Student: The target is a thioredoxin-like fold domain-containing protein from Hyphomicrobiales.

Target sequence: MCAALLLAGAIGSARAAELLYVHDTGCPYCRAFDEQVRPAYGKTPEGRRAPLRQVEFRSTDLAAFALKRPVRYTPTFILVEGGTEIGRIEGFPGDEFFWSRLGQLLESVP

Starting binder: SDDDADDGMTPEERKEAKALIALIRYRIKAGIKALKKAAGGKLSKKQQKKNFKVFKKLYIAYITQMVDDPKLAKRIAKKYWKKMKKKIKEFLA

This is the structural model for those sequences.
């Protein structure tokens, strides 16, 4: 009974990963991501593990997260676990770059 | 007619399919690159034929994993196979 409660507590506090998508209206590379990756993202194993959460560049919603540094560019993709930044991808030069960097970041998550 | 006429997909489904196919192509490219590295470089013709069958199966498996509707999965697999087959052969060569 007590061991089960401790395990349930640990499981309940198991880190929820999210990929923050820092977006700005009129951003050409944001449009590229929205066309090339976003339509499929939620159906991929990566997207199921780290669901996409769009955050507007000018919004205060980023203040809810422990980021390593301020966001200066869009798009920026920030892998967070339990609200804490694990790492980020600054920019979107193309889908292969995005998937490669996301894969590297996800390998670093315990 | 264009490649999106009478494919049995909505515009939204076609956008999704194109993004999925691009991802699958990237994964297959990366997998073949790793295979060649593990094999010490270029693959023999025998290895190319053997691995073509493997990556054809992976193409189908990736679509099935990521597309819940089996009818849509079949349409996507059929529509994009000719181009993907060409790419798999290029990557293996």
């Amino acid at each position: 009974m007590c061991a089960a409660l401790l395990l349930a507590g640990a499981i309940g506090s198991a880190r929820a990963a999210e990929l923050l998508y820092v977006h700005d209206t009129g951003c050409p590379y944001c449009r590229a991501f929205d066309e090339q990756v976003r339509p499929a993202y939620g159906k991929t194993p990566e997207g199921r593990r780290a669901p996409l959460r769009q955050v507007e560049f000018r919004s205060t919603d980023l203040a809810a997260f422990a980021l390593k540094r301020p966001v200066r560019y869009t798009p920026t993709f920030i892998l967070v676990e339990g609200g804490t930044e694990i790492g980020r991808i600054e920019g979107f030069p193309g889908d292969e770059f995005f998937w490669s960097r996301l894969g590297q970041l996800l390998e670093s998550v315990p | 007619s264009d490649d999106d006429a009478d494919d049995g997909m909505t515009p939204e489904e076609r956008k999704e399919a194109k993004a999925l196919i691009a991802l699958i192509r990237y994964r297959i490219k990366a997998g073949i690159k790793a295979l060649k590295k593990a094999a010490g470089g270029k693959l023999s013709k025998k290895q190319q034929k053997k691995n073509f069958k493997v990556f054809k199966k992976l193409y189908i498996a990736y679509i099935t994993q990521m597309v819940d509707d089996p009818k849509l999965a079949k349409r996507i697999a059929k529509k994009y196979w000719k181009k993907m087959k060409k790419k798999i052969k290029e990557f293996l060569a």

All structures and effects on binding here are computed predictions, not measurements. What does the first step, Q65E with M66L, do?

Tutor: It ranks about level with the start, which remains the parent, the design to beat. On the binder's second helix, Met66 rests against target Lys43 and Thr44, whereas leucine only grazes them and Pro45. Binder Gln65 skims target Pro45 and Arg48, and glutamate skims just Pro45. This edge appears to tolerate a looser fit.

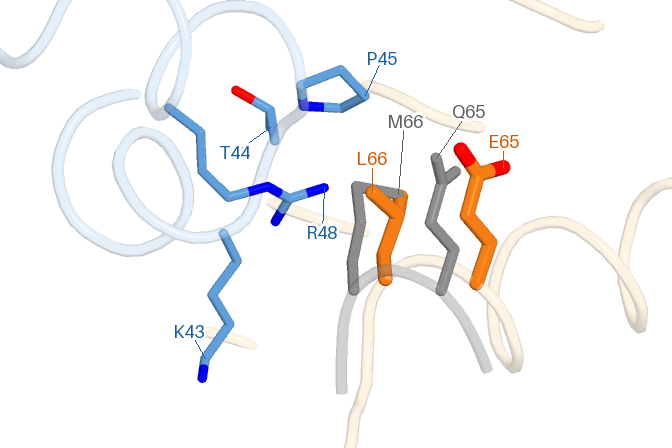
M66L and Q65E near target Lys43, Thr44, Pro45 and Arg48, with old side chains gray, new ones orange and target residues blue. Each close-up shows one of several predicted models, with close polar atoms joined by dashes; the text counts only contacts that most of the models share.

Student: What about L23V, on the binder's first helix?

Tutor: It ranks higher and becomes the parent. Leu23 lies against target Thr44 and Trp99, and valine keeps the contact with Trp99. A shorter hydrophobic side chain may let the helix settle more comfortably beside that large ring.

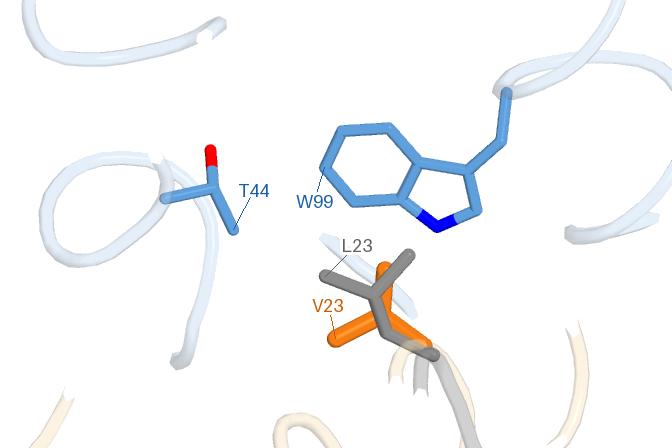
L23V beside target Thr44 and Trp99.

Student: How do E16Q and A22H fare together?

Tutor: They score below the parent. Like Glu16, Gln16 leans on target Lys43, and it adds a hydrogen bond to the backbone of target Pro39. Binder position 22 only brushes target Asp95, as alanine or histidine. These contacts don't explain the drop, and neither change can be singled out.

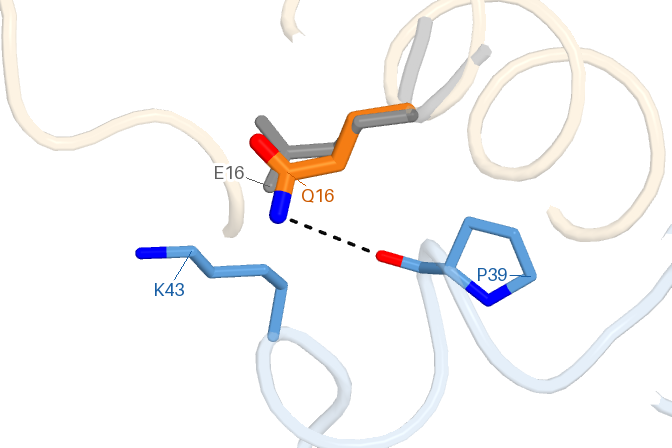
E16Q with target Pro39 and Lys43.

Student: And E16Y with Y26N?

Tutor: That pair ranks far lower, and the binder can't be placed reliably. In the parent, Glu16 meets target Lys43, while Tyr26 spreads across target Glu96, Trp99 and Ser100. Small, polar asparagine probably can't replace that broad ring, though the change at 16 may contribute.

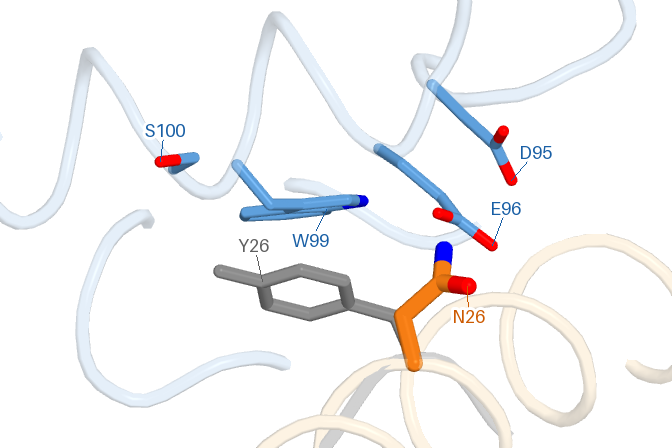
Y26N overlaid on the parent's pose, near target Asp95, Glu96, Trp99 and Ser100.

Student: What happens with V23I and R27S?

Tutor: The variant scores far below the parent, with no dependable placement. Binder Val23 had touched target Trp99, and Arg27 had formed a salt bridge with target Glu46. Serine is uncharged and probably too short to reach that carboxylate, while isoleucine adds bulk. Either could matter.

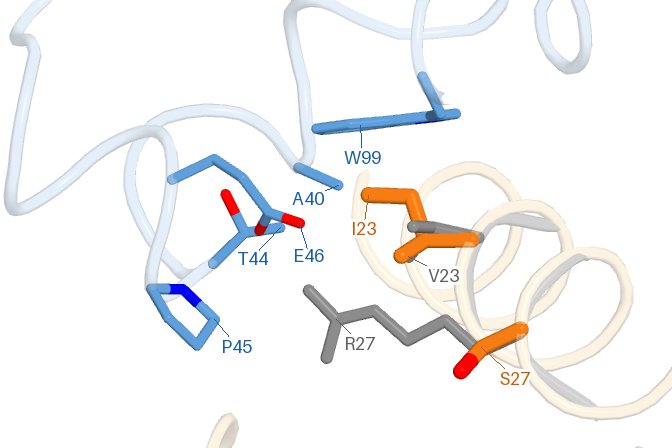
R27S and V23I overlaid on the parent's pose, near target Thr44, Glu46 and Trp99.

Student: What does K29Y do?

Tutor: It ranks far lower. Binder Lys29 pairs with target Glu96 in a salt bridge, but tyrosine finds no lasting partner. Binder Met66 also loses target Lys43 and Thr44, so the charge pair may help position the whole binder.

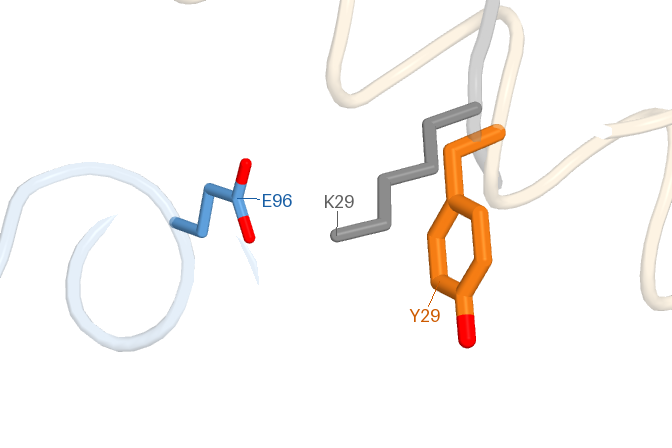
K29Y with target Glu96.

Student: How about L20I with R27Y?

Tutor: This step scores above the parent, and both changes carry forward. Ile20 covers target Ala40 and Lys43, as leucine did. Tyr27 replaces the salt bridge to target Glu46 with a hydrogen bond and also lies against that residue, while binder Met66 loses target Thr44. Combining a polar bond with close packing plausibly helps, but the two changes aren't separated.

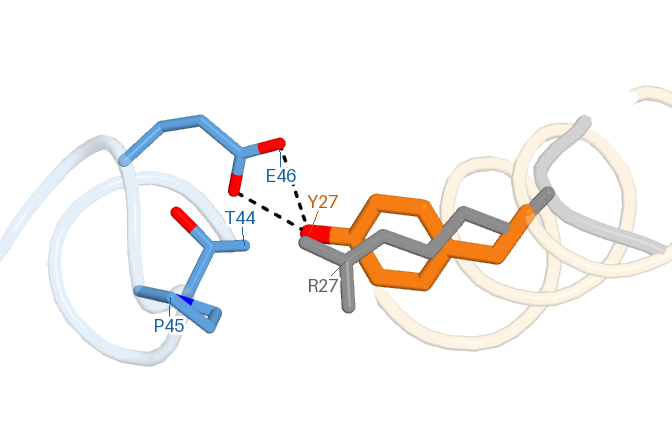
R27Y beside target Thr44, Pro45 and Glu46.

Student: Where does Y26R land?

Tutor: Far below the new parent. Tyr26 contacts target Glu96, Trp99 and Ser100 and hydrogen-bonds to the Ser100 backbone, whereas arginine keeps only Trp99. Binder Lys29 also loses its bridge to target Glu96, and binder Ile20 loses target Lys43. Despite the acidic residues nearby, this site seems to prefer a ring to a flexible positive side chain.

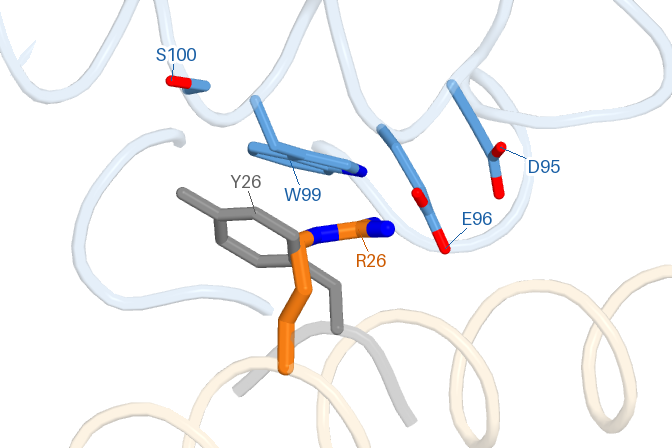
Y26R among target Asp95, Glu96, Trp99 and Ser100.

Student: What comes of A19F with I20V?

Tutor: The pair ranks far lower, and its position on the target is uncertain. Binder Ala19 sits close against target Pro39 and Ala40, so a phenyl ring may not fit. Valine could also weaken the contact Ile20 makes with target Ala40 and Lys43.

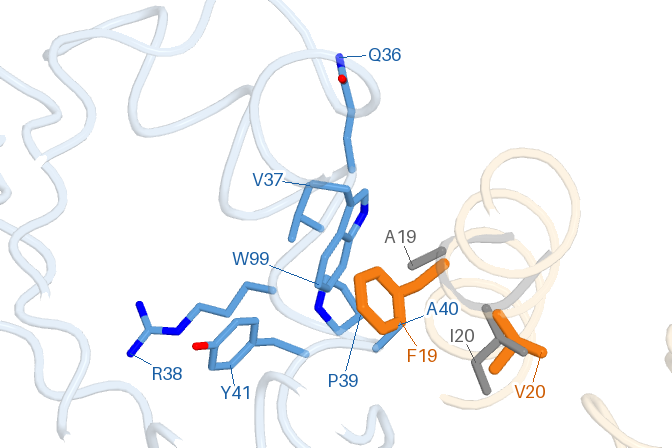
A19F and I20V overlaid on the parent's pose, near target Gln36 through Tyr41 and Trp99.

Student: And V23I on its own?

Tutor: It scores below the parent. In this background, valine and isoleucine both contact target Thr44 and Trp99, so no partner is lost. Since leucine also ranks below valine, the likely lesson is that space here is limited.

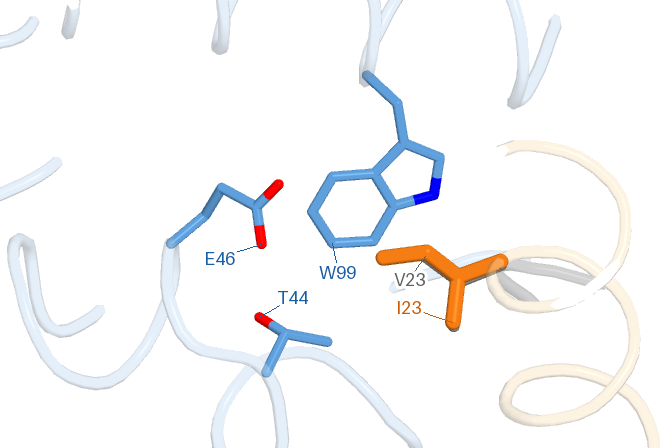
V23I beside target Thr44, Glu46 and Trp99.

Student: What about Y26F with Y27T?

Tutor: Together they rank far lower. Phe26 still covers target Glu96, Trp99 and Ser100, but the hydrogen bond to the Ser100 backbone is gone. Thr27 gives up target Glu46 without finding another partner, and binder Ile20 slips off target Lys43. The loss could come from either tyrosine or both.

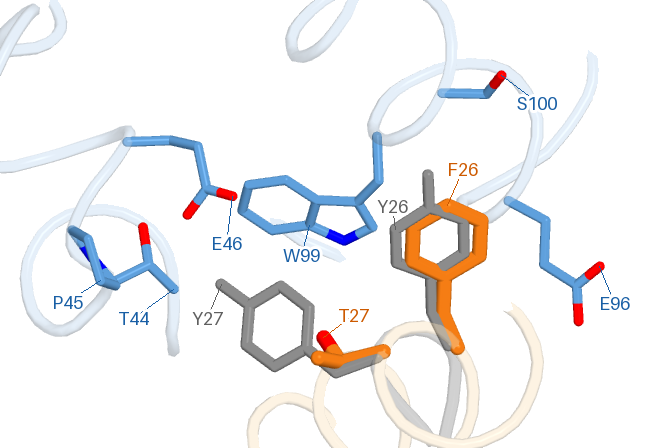
Y26F and Y27T with target Glu46, Glu96, Trp99 and Ser100.

Student: How does E16L compare?

Tutor: It scores about the same, so the parent stays. Leucine gives up the salt bridge to target Lys43 but rests against that residue and Pro39, while binder Ile20 loses target Ala40 and Lys43. The new nonpolar contact may offset those losses.

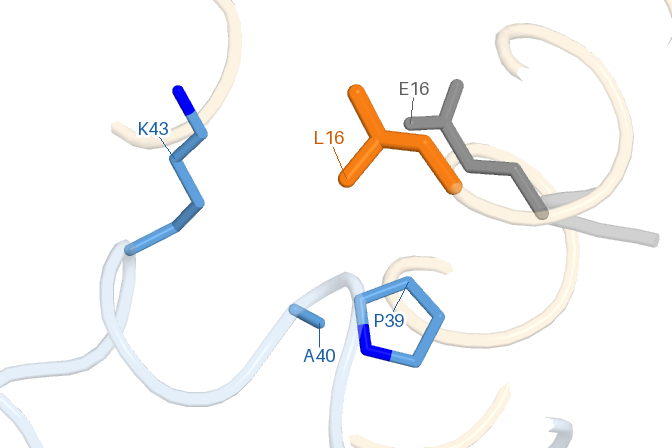
E16L near target Pro39, Ala40 and Lys43.

Student: And Y27F with Q65E?

Tutor: That variant ranks far below the parent. Phe27 still lies against target Glu46 but has no hydroxyl to bond with it. Glu65 loses glutamine's faint contact with target Arg48. Because Q65E was part of an earlier neutral step, the missing hydroxyl is the likelier cause, though it isn't isolated.

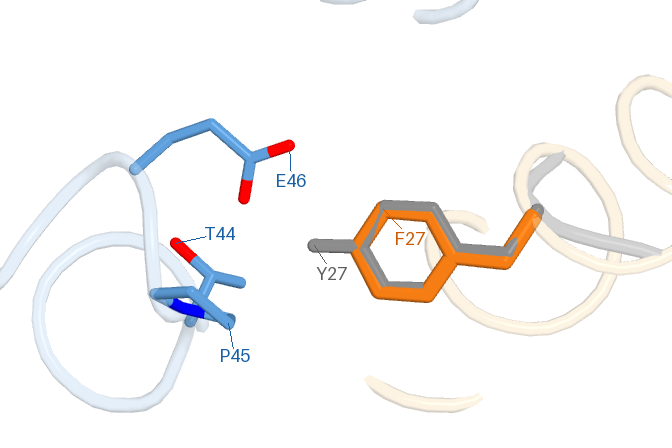
Y27F beside target Thr44, Pro45 and Glu46.

Student: What does Y27V do?

Tutor: It ranks far lower. Both the hydrogen bond and the packing with target Glu46 disappear, and valine merely grazes target Ala4, outside the parent's site. That suggests the binder shifts without this tyrosine.

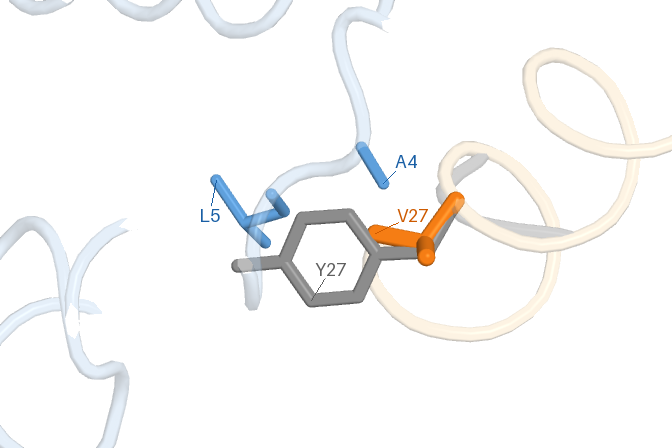
Y27V near target Ala4 and Leu5, with the parent overlaid on the variant's pose.

Student: How does E16I fare?

Tutor: It ranks roughly even with the parent and isn't kept. Isoleucine stays against target Lys43 without the salt bridge. Lysine's long hydrocarbon stem can accommodate a nonpolar neighbor, which may be enough here.

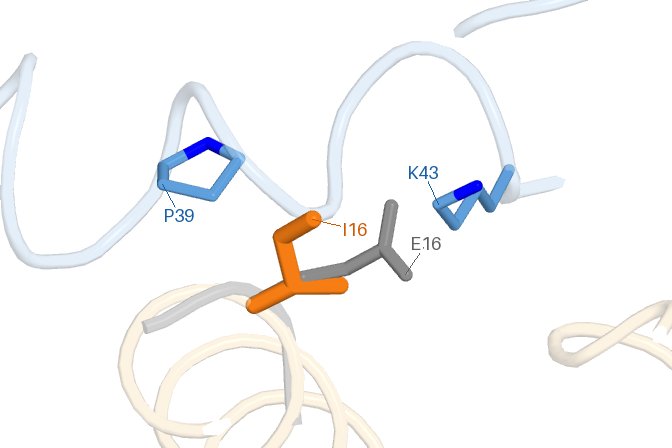
E16I with target Pro39 and Lys43.

Student: And E16T?

Tutor: It scores on a par with the parent, so Glu16 stays. Threonine touches target Pro39 and Lys43, again with no salt bridge. That charge pair looks dispensable, unlike the one made by binder Lys29.

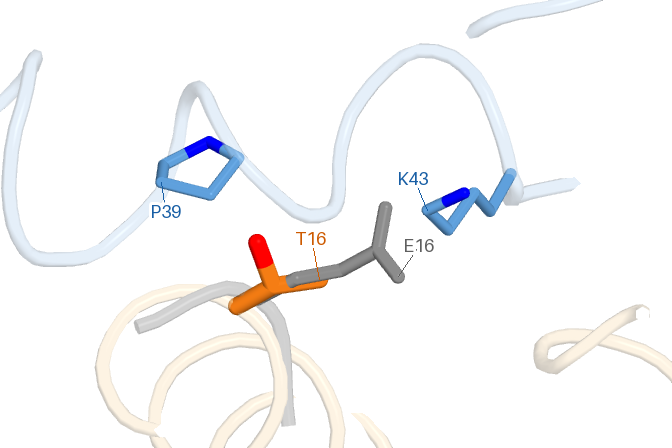
E16T with target Pro39 and Lys43.

Student: What happens with A19Y and Y27L?

Tutor: They score far below the parent, and no trustworthy arrangement emerges. Tyrosine probably crowds target Pro39 and Ala40, where binder Ala19 fits, and leucine can't reproduce Tyr27's hydrogen bond to target Glu46. Their effects can't be told apart.

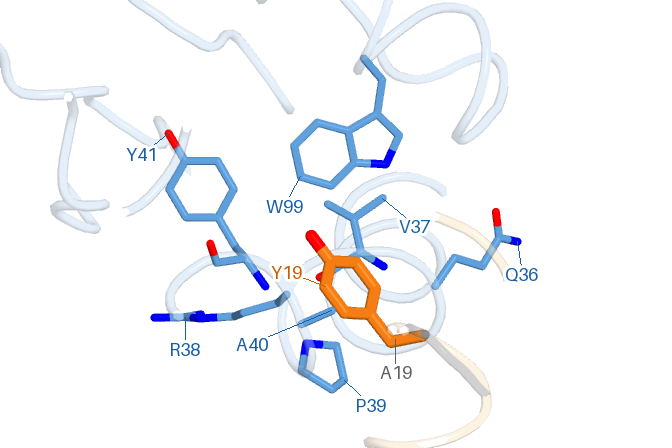
A19Y overlaid on the parent's pose, near target Gln36 through Tyr41 and Trp99.

Student: Where does that leave the design?

Tutor: The best design carries L20I, L23V and R27Y. It ranks far above the start, and its interface is predicted with confidence.

Final binder: SDDDADDGMTPEERKEAKAIIAVIRYYIKAGIKALKKAAGGKLSKKQQKKNFKVFKKLYIAYITQMVDDPKLAKRIAKKYWKKMKKKIKEFLA

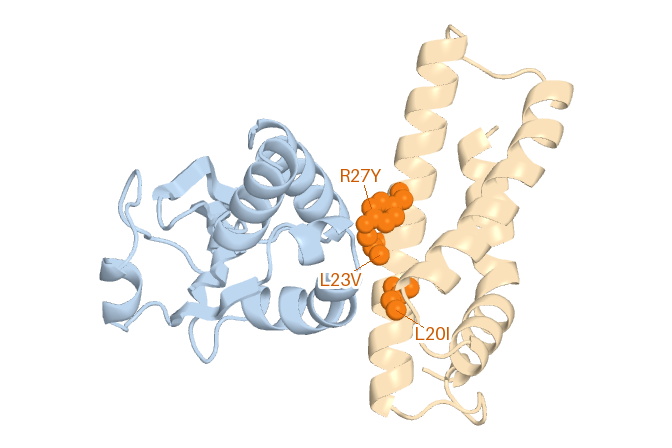
The final complex, with the target pale blue, the binder pale orange, and the side chains changed by L20I, L23V and R27Y as orange spheres.

Student: So what does this target want from a binder?

Tutor: The predictions favor an interface carried by the binder's first helix, especially Tyr26, Tyr27 and Lys29. Tyr26 lays its ring across target Glu96, Trp99 and Ser100 and bonds to the backbone there. Position 27 does best with a long hydrogen-bond donor reaching target Glu46, and Lys29 supplies a positive charge for target Glu96.

Earlier along that helix, they favor nonpolar side chains: compact valine at 23 beside target Trp99, isoleucine at 20 over target Ala40 and Lys43, and probably little more than alanine at 19. Binder position 16 accepts glutamate, leucine, isoleucine or threonine, and positions 65 and 66 show some tolerance.

They argue against enlarging Val23, replacing either tyrosine, or removing Lys29's charge. Rings at 19 and loss of the tyrosine hydroxyls also look unfavorable, though those appear only alongside other changes.